A lysine at the end of a helix, with a glutamate in the loop just beyond it, marked out this site on a bacterial protein containing a colicin D immunity protein domain. The binder was a nanobody, numbered here sequentially along its chain rather than by an antibody scheme.

Target sequence: MNLSKKYQELIVLLTQFLNGTLDADVLQKFVWEIIDYFSSAEKRDLPPVEEFEKVFWYVVWEVQHLATEDHLDDGTAQRELKEALAFLKGERSFPEEYIGRRP

Starting nanobody: QVQLVESGGGLVQSGDSLRLSCTASGRISSDSLIGWYRQAPGKRRELVADIILQNVLDYADSVKGRFTISRDNTKDTVYLQMNSLKPEDTAVYYCNALILEELKRYWGKGTQVTVSS

Computed backbone of the complex, before any changes:
């Protein structure tokens, strides 16, 4: 699994979701498959942690959390996801106190 | 290293159209985001429009239906067609590129757009 490519895909899918052109199920499935892959693999078989991963995993967990609570379409969730997209795009500084770890 | 050069700004009247151009020097891969941000006096810089990778478009709500972003793939040039301009569109418009291979963002110097009523 190439996380750099998944990072690019996450930007695309999240943009499409926030624009109303992507079903929530598609976004939820995308993040779940990434989480499942990393949860199932032996640590030695996983690639080294990369610099972009903190932001990536923060956003993956936010999407997963909101999806499991069936809140993806809430106004508050939409604002949180717009902020998450801004972090991925480097439009806002990612706070050092925020956590983004592999499963 | 990428340099971005904007052109096409100016003073126009409410209801007019204007076309901004941004030409990149240096290499812009297909795995990039390129687009336009604007900053009005006393306000934060905000997204106007992006082309994400090759063809996923994102627009600020305030410009949807009036502005169109496009790309000439043969010239490393991105355009912003701004129709039905309003005084609220007055700002410095910045070209921006995010090179995802580097996770590095490049900014142009900006071009002023002023819309009088």
């Amino acid at each position: 699994m190439n996380l750099s490519k998944k990072y690019q895909e996450l930007i695309v899918l999240l943009t499409q979701f926030l624009n109303g052109t992507l079903d929530a199920d598609v976004l939820q499935k995308f993040v779940w498959e990434i989480i499942d892959y990393f949860s199932s693999a032996e640590k030695r078989d996983l690639p080294p942690v990369e610099e972009f991963e903190k932001v990536f995993w923060y956003v993956v967990w936010e999407v997963q959390h909101l999806a499991t609570e069936d809140h993806l379409d809430d106004g508050t969730a939409q604002r949180e996801l717009k902020e998450a997209l801004a972090f991925l795009k480097g439009e806002r500084s990612f706070p050092e106190e925020y956590i983004g770890r592999r499963p | 290293q990428v340099q971005l050069v904007e052109s096409g700004g100016g003073l126009v009247q409410s209801g007019d159209s204007l076309r901004l151009s941004c030409t990149a020097s240096g290499r812009i891969s297909s795995d990039s985001l390129i687009g336009w941000y604007r900053q009005a006096p006393g306000k934060r810089r905000e997204l106007v429009a992006d082309i994400i990778l090759q063809n996923v478009l994102d627009y600020a709500d305030s410009v949807k239906g009036r502005f169109t972003i496009s790309r000439d793939n043969t010239k490393d040039t991105v355009y912003l067609q701004m129709n039905s301009l309003k005084p609220e569109d007055t700002a410095v418009y910045y070209c921006n590129a995010l090179i995802l291979e580097e996770l590095k963002r490049y900014w142009g110097k900006g071009t002023q757009v002023t819309v009088s009523s």

That lysine, the target's Lys89, formed salt bridges with the binder's Asp50 and Asp58 and lay against its Leu33 and Leu98. Nearby, the binder's CDR2 loop covered a target helix running through Gln8, Ile11, Val12, Thr15 and Gln16. Nothing was measured in the laboratory: all structures and outcomes came from computational prediction. Each round edited the working design, meaning the best binder so far, and was judged against it.

## Round 1: Asp31Tyr and Asp50Lys

Asp31, in CDR1, rested against the target's Gln8, while Asp50, in CDR2, paired with its Lys89 and sat near its Glu91. For the Asp31Tyr and Asp50Lys mutant, predicted binding was diminished. No reliable pose emerged. Charge reversal beside the target's lysine was a plausible cause, though the tyrosine could have contributed.

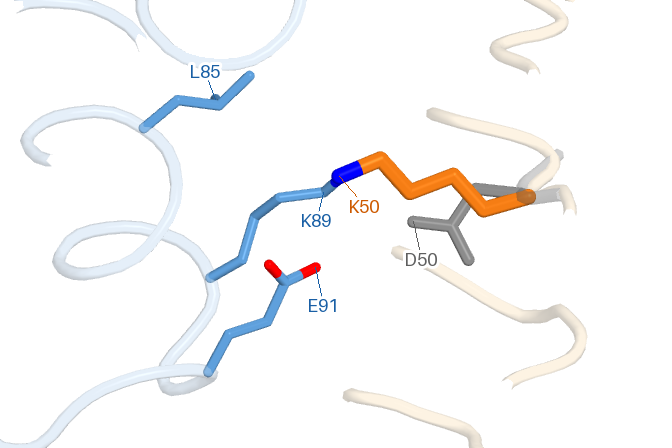
Asp50Lys laid onto the earlier design's pose near target Leu85, Lys89 and Glu91, with the old side chain gray, the new one orange and target residues blue. Here and below, any dashes link polar atoms that lie close in one sampled model; the text counts only contacts that most of the models share.

## Round 2: Leu98Asp

Leu98, in CDR3, lay against the target's Lys89. With Leu98Asp, the binder was expected to bind less tightly, and it could not be placed with confidence. An acid near a lysine may look attractive, but much of a lysine is hydrocarbon, and the short aspartate probably covered that stem poorly.

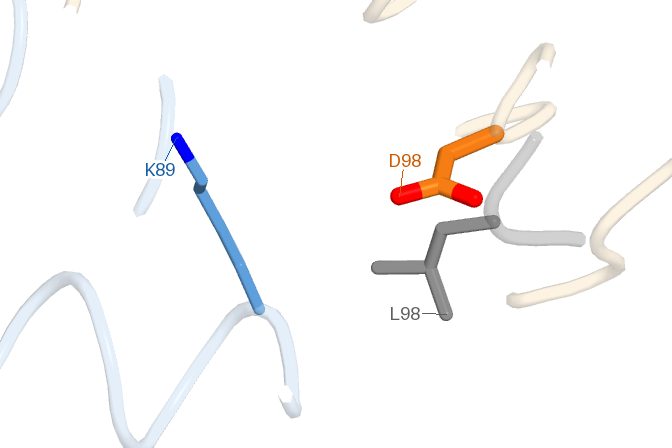
Leu98Asp beside target Lys89.

## Round 3: Leu98Arg and Arg105Asn

Leu98 was edited again, along with Arg105 in CDR3, which hydrogen-bonded to the backbone of the target's Lys89. The Leu98Arg and Arg105Asn mutant was predicted to bind about as avidly as the working design. Asn105 made no lasting contact, but Arg98 bonded to the target backbone at Lys89 and Gly90, so one arginine apparently stood in for the other. The starting nanobody remained the working design.

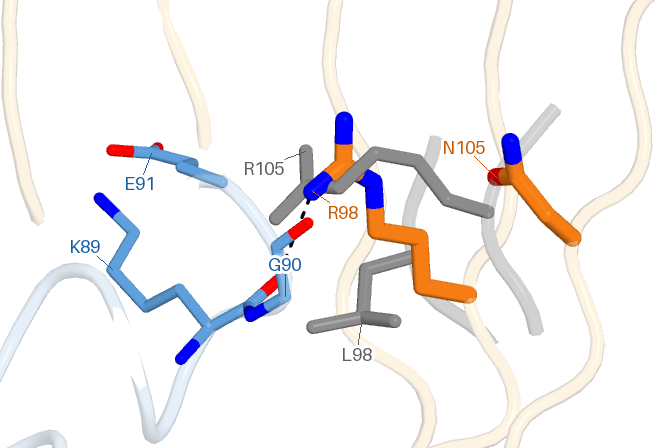
Leu98Arg and Arg105Asn near target Lys89, Gly90 and Glu91.

## Round 4: Ile52Tyr and Leu100Thr

Ile52, in CDR2, touched the target's Ile11 and Thr15, and Leu100, in CDR3, touched its Gln8. Our calculations indicated that Ile52Tyr with Leu100Thr disfavored complex formation. The pose became uncertain. Tyrosine may have crowded the helix, or threonine may have offered it too little nonpolar surface.

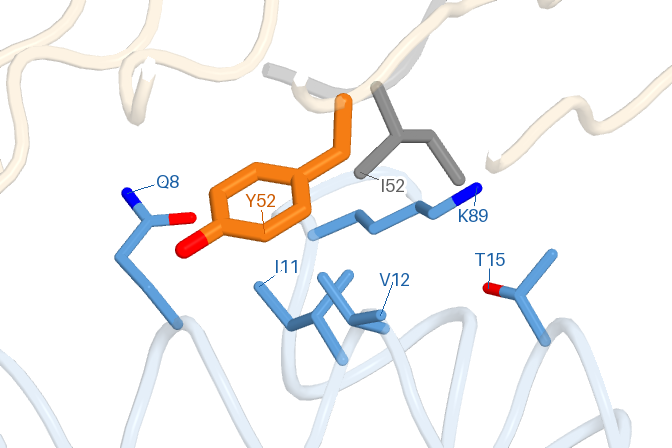
Ile52Tyr among target Gln8, Ile11, Val12, Thr15 and Lys89.

## Round 5: Leu33Asp

Leu33, in CDR1, leaned on the target's Lys89. Modelled binding of the Leu33Asp mutant was diminished, and no dependable arrangement was found. As in round 2, the likely cost was burying a charge where a leucine had covered the lysine's stem.

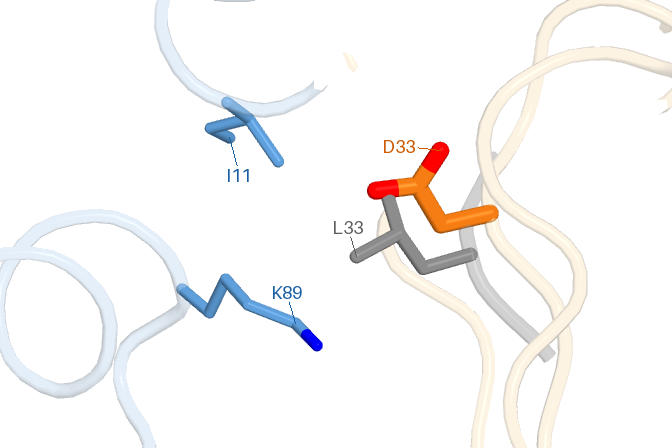
Leu33Asp near target Ile11 and Lys89.

## Round 6: Leu103Met

Leu103, in CDR3, sat against the target's Phe52. With Leu103Met, the binder was expected to bind more tightly. The methionine settled against the target's Tyr7, perhaps because its longer, flexible chain could adapt to the aromatic ring. This variant became the working design.

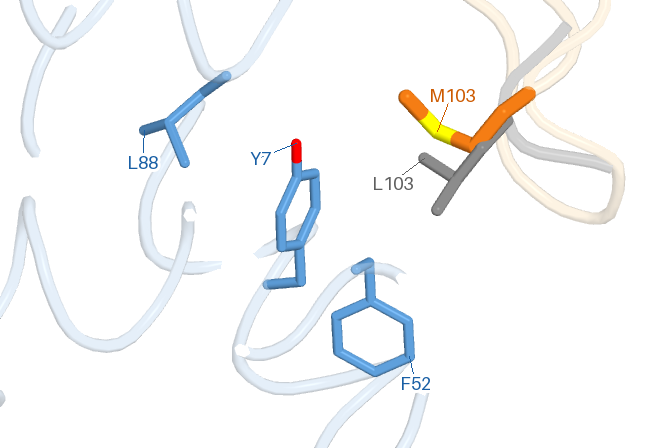
Leu103Met near target Tyr7, Phe52 and Leu88.

## Round 7: Asp31Thr and Val56Asn

Asp31 now only grazed the target's Gln8, while Val56, in CDR2, lay across its Thr15 and Gln16. The Asp31Thr and Val56Asn mutant was predicted to bind far less avidly than the working design, and it had no trustworthy pose. Losing the valine's nonpolar contact seemed the likelier cause, but the edits were not tested separately.

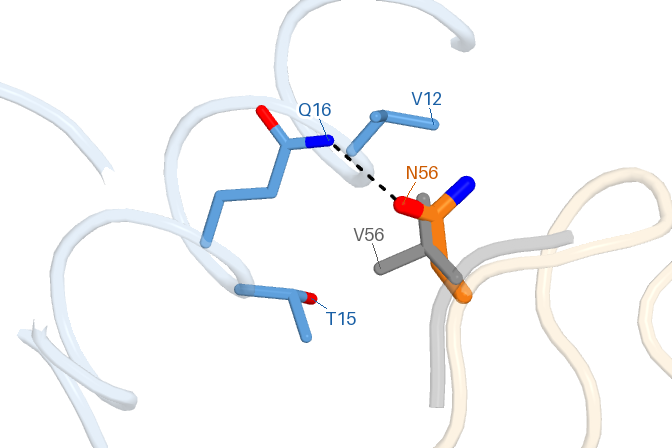
Val56Asn near target Val12, Thr15 and Gln16.

## Round 8: Leu57Thr and Arg105His

Leu57, in CDR2, hydrogen-bonded through its backbone to the target's Asn19, and Arg105 still bonded to the backbone of the target's Lys89. Our calculations indicated that Leu57Thr with Arg105His strongly favored complex formation, and both edits were carried forward.

The new residues kept those same bonds, so their own contacts did not explain the gain. Elsewhere, the binder's Asp31 gained a salt bridge to the target's Lys5, Val56 reached the target's Val12, and Asp50 nestled against Lys89, clear of the like-charged Glu91. The binder's Tyr37 lost its hydrogen bond to Glu91, and Ile52 left the target's Ile11. A small reseating of the nanobody may have been responsible.

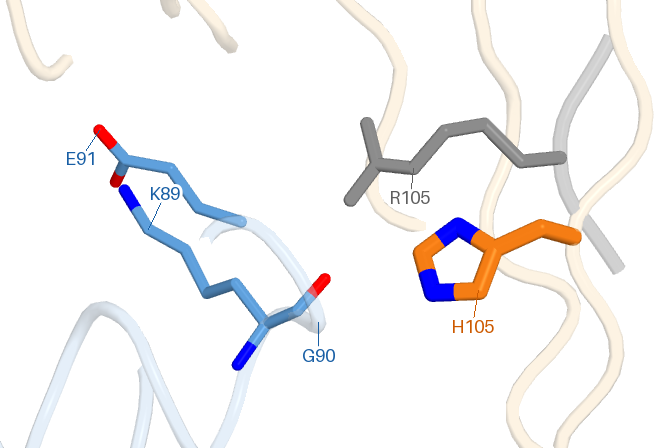
Arg105His near target Lys89, Gly90 and Glu91.

## Round 9: Ile52Ser

Ile52 now rested on the target's Val12. For the Ile52Ser mutant, predicted binding was greatly diminished, and the complex could not be modelled reliably. A small polar serine probably left that nonpolar patch uncovered. Together with round 4, this suggested a need for a medium-sized aliphatic residue.

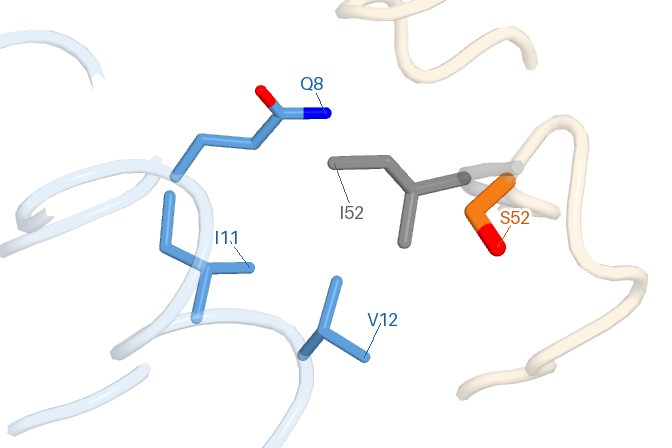
Ile52Ser near target Gln8, Ile11 and Val12.

## Round 10: Thr57Gly and Tyr59Trp

Thr57 held the backbone bond to the target's Asn19, whereas Tyr59, also in CDR2, had no persistent target contact. With Thr57Gly and Tyr59Trp, the binder was expected to bind much less tightly. Gly57 lost the bond and merely brushed the target's Thr15, Trp59 stayed off the target, and the binder's Asp50 was again near Glu91. Glycine may have loosened the backbone, although an indirect effect of tryptophan remained possible.

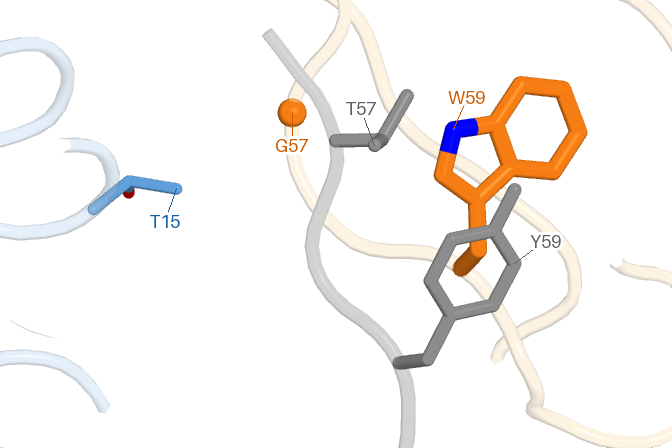
Thr57Gly and Tyr59Trp with target Thr15.

## Round 11: Leu33Phe and Thr57Ser

Leu33 still lay on the target's Lys89, and Thr57 bonded to its Asn19. The Leu33Phe and Thr57Ser mutant was predicted to bind far less avidly than the working design. No convincing pose was obtained. The ring may have been too bulky for the leucine's space, or serine may have supported the backbone less well.

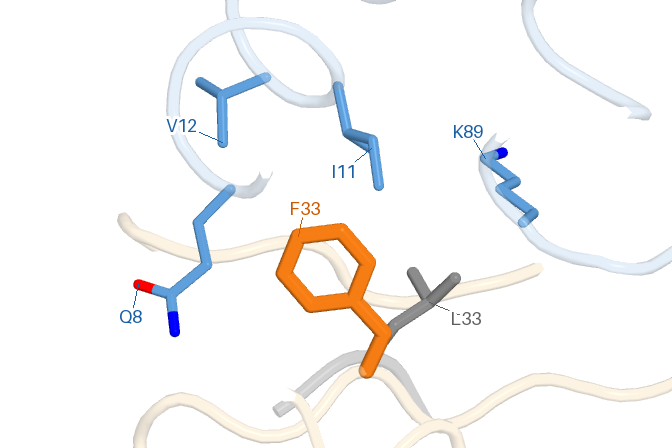
Leu33Phe among target Gln8, Ile11, Val12 and Lys89.

## Round 12: Leu33Ile and Asp58Ser

Leu33 and the CDR2 residue Asp58 both met the target's Lys89, the latter through a salt bridge. Our calculations indicated that Leu33Ile with Asp58Ser strongly disfavored complex formation. Ile33 kept touching the lysine and added the target's Ile11, but Ser58 only skimmed its Thr15 and Lys89. The missing charge pair was the most evident loss, though isoleucine may also have shifted the fit.

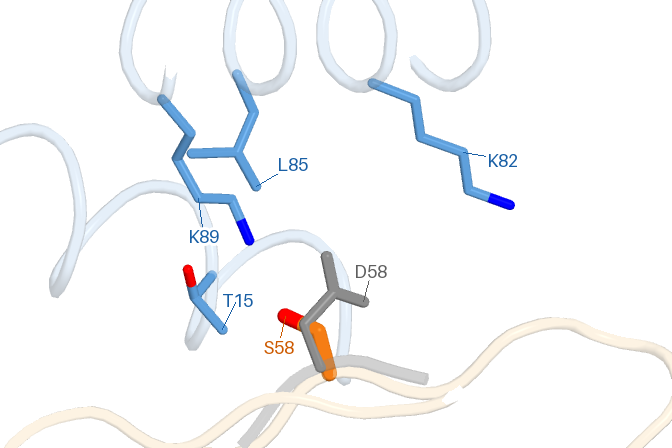
Asp58Ser near target Thr15, Lys82, Leu85 and Lys89.

## Round 13: Tyr59Ile and Leu100Phe

Tyr59 remained out of steady contact, while Leu100 now lay against the target's Tyr7 and Gln8. For the Tyr59Ile and Leu100Phe mutant, computed binding was greatly enhanced, and both edits entered the working design.

Phe100 kept the leucine's partners and reached the target's Ile11, and the binder's Met103 gained contact with the target's Ser4. The binder's Asp58 came near the like-charged Glu91, apparently at a tolerable cost. Broader coverage of the helix by the ring was a reasonable explanation, but Ile59, though still off the target, could have helped indirectly.

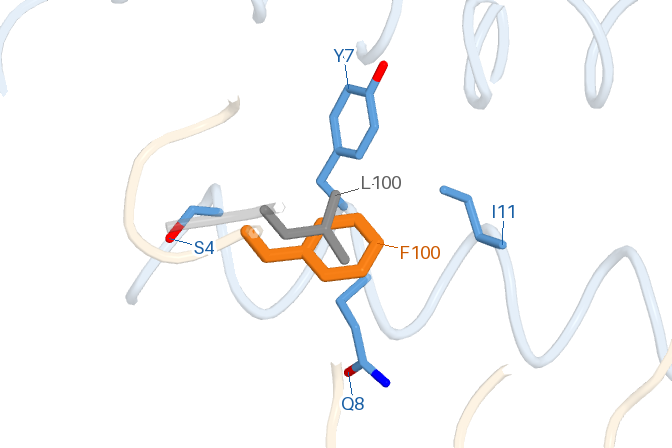
Leu100Phe near target Ser4, Tyr7, Gln8 and Ile11.

## Round 14: Leu33Ile and Ile52Thr

Leu33 covered the target's Lys89, and Ile52 touched its Gln8 and Val12. With Leu33Ile and Ile52Thr, the binder was expected to bind much less tightly. Ile33 left the lysine and hardly reached the target's Ile11, Thr52 retained only Val12, and the binder's Leu53 lost its contact with Val12. These modest changes in shape and polarity seemed together to loosen the packing.

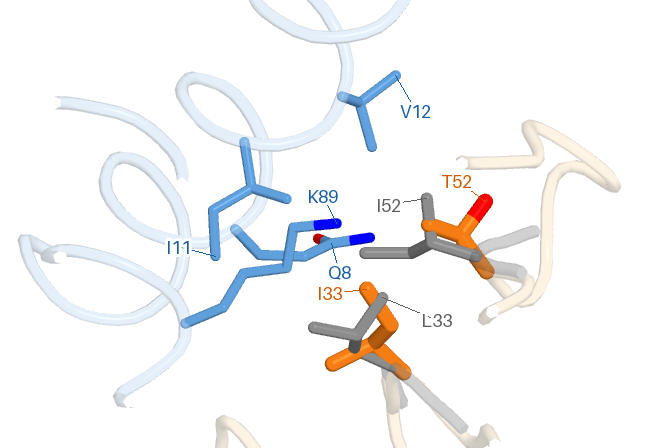
Ile52Thr and Leu33Ile among target Gln8, Ile11, Val12 and Lys89.

## Round 15: Asp58Trp and Leu98Val

Asp58 paired with the target's Lys89 near Glu91, while Leu98 now made only glancing contact with the target's Ile11 and Leu88. The Asp58Trp and Leu98Val mutant was predicted to bind far less avidly than the working design. Trp58 just brushed the target's Thr15, Leu85 and Lys89, and Val98 scarcely met the lysine. As in round 12, the lost salt bridge was the leading suspect, although a second edit again clouded the interpretation.

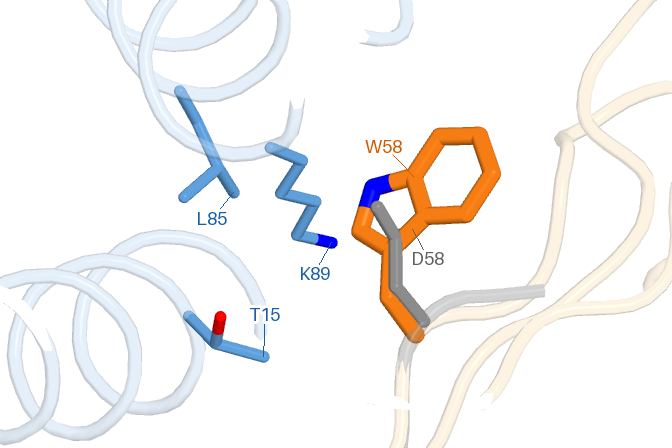
Asp58Trp near target Thr15, Leu85 and Lys89.

## Round 16: Asp50Asn and Met103Ile

Asp50 lay against the target's Lys89 in a salt bridge, and Met103 touched the target's Ser4, Tyr7 and Phe52. Our calculations indicated that Asp50Asn with Met103Ile strongly disfavored complex formation. Ile103 kept the methionine's partners, while Asn50 hydrogen-bonded to Lys89 and Glu91. Neutral hydrogen bonds probably could not replace the charge pair, though isoleucine may also have fitted less well.

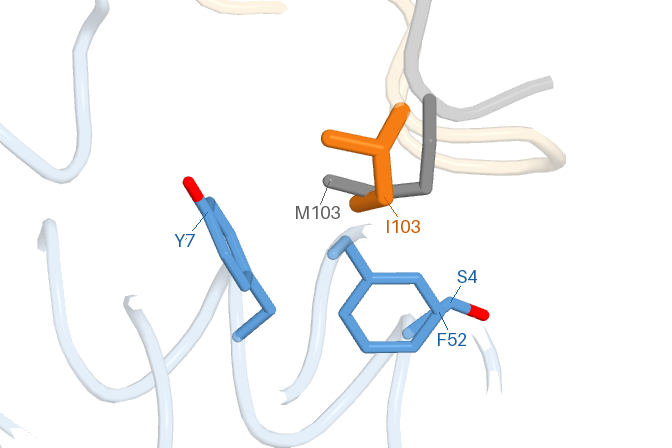
Met103Ile near target Ser4, Tyr7 and Phe52.

## What the predictions favored

The best design came from round 13 and carried Leu57Thr, Tyr59Ile, Leu100Phe, Leu103Met and Arg105His. Its interface was modelled with confidence, and it was predicted to bind far better than the starting nanobody.

Final nanobody: QVQLVESGGGLVQSGDSLRLSCTASGRISSDSLIGWYRQAPGKRRELVADIILQNVTDIADSVKGRFTISRDNTKDTVYLQMNSLKPEDTAVYYCNALIFEEMKHYWGKGTQVTVSS

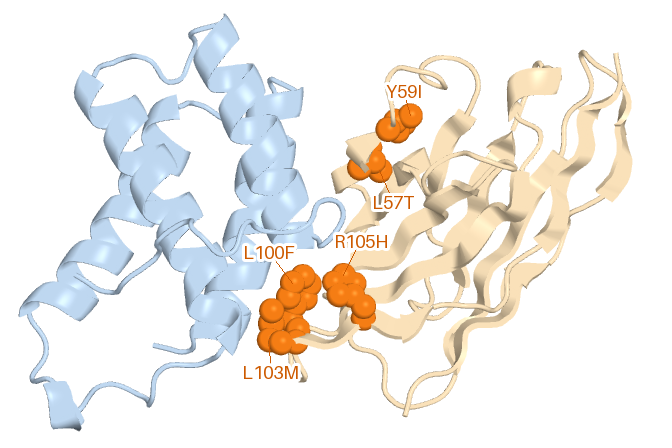
The whole final complex, with the target pale blue, the binder pale orange and side chains that differ from the start as orange spheres.

Around the target's Lys89, the predictions favored aspartates at binder positions 50 and 58 for the charge and leucine at 33 for the stem. Along the target helix, they favored aliphatic residues at binder positions 52, 53 and 56, phenylalanine at 100 and methionine at 103. At the edges, the binder's Asp31 paired with the target's Lys5, and its Thr57 backbone bonded to the target's Asn19. Ile59 and His105 arrived with large predicted gains but had no firm target contact in the final model.

The clearest things to avoid, each tested alone, were aspartate at binder position 33 or 98 and serine at 52. Paired edits also argued, less directly, against removing the acid at 50 or 58, placing aromatic rings at 33 or 52, shrinking residue 57, and putting polar side chains at 56 or 100.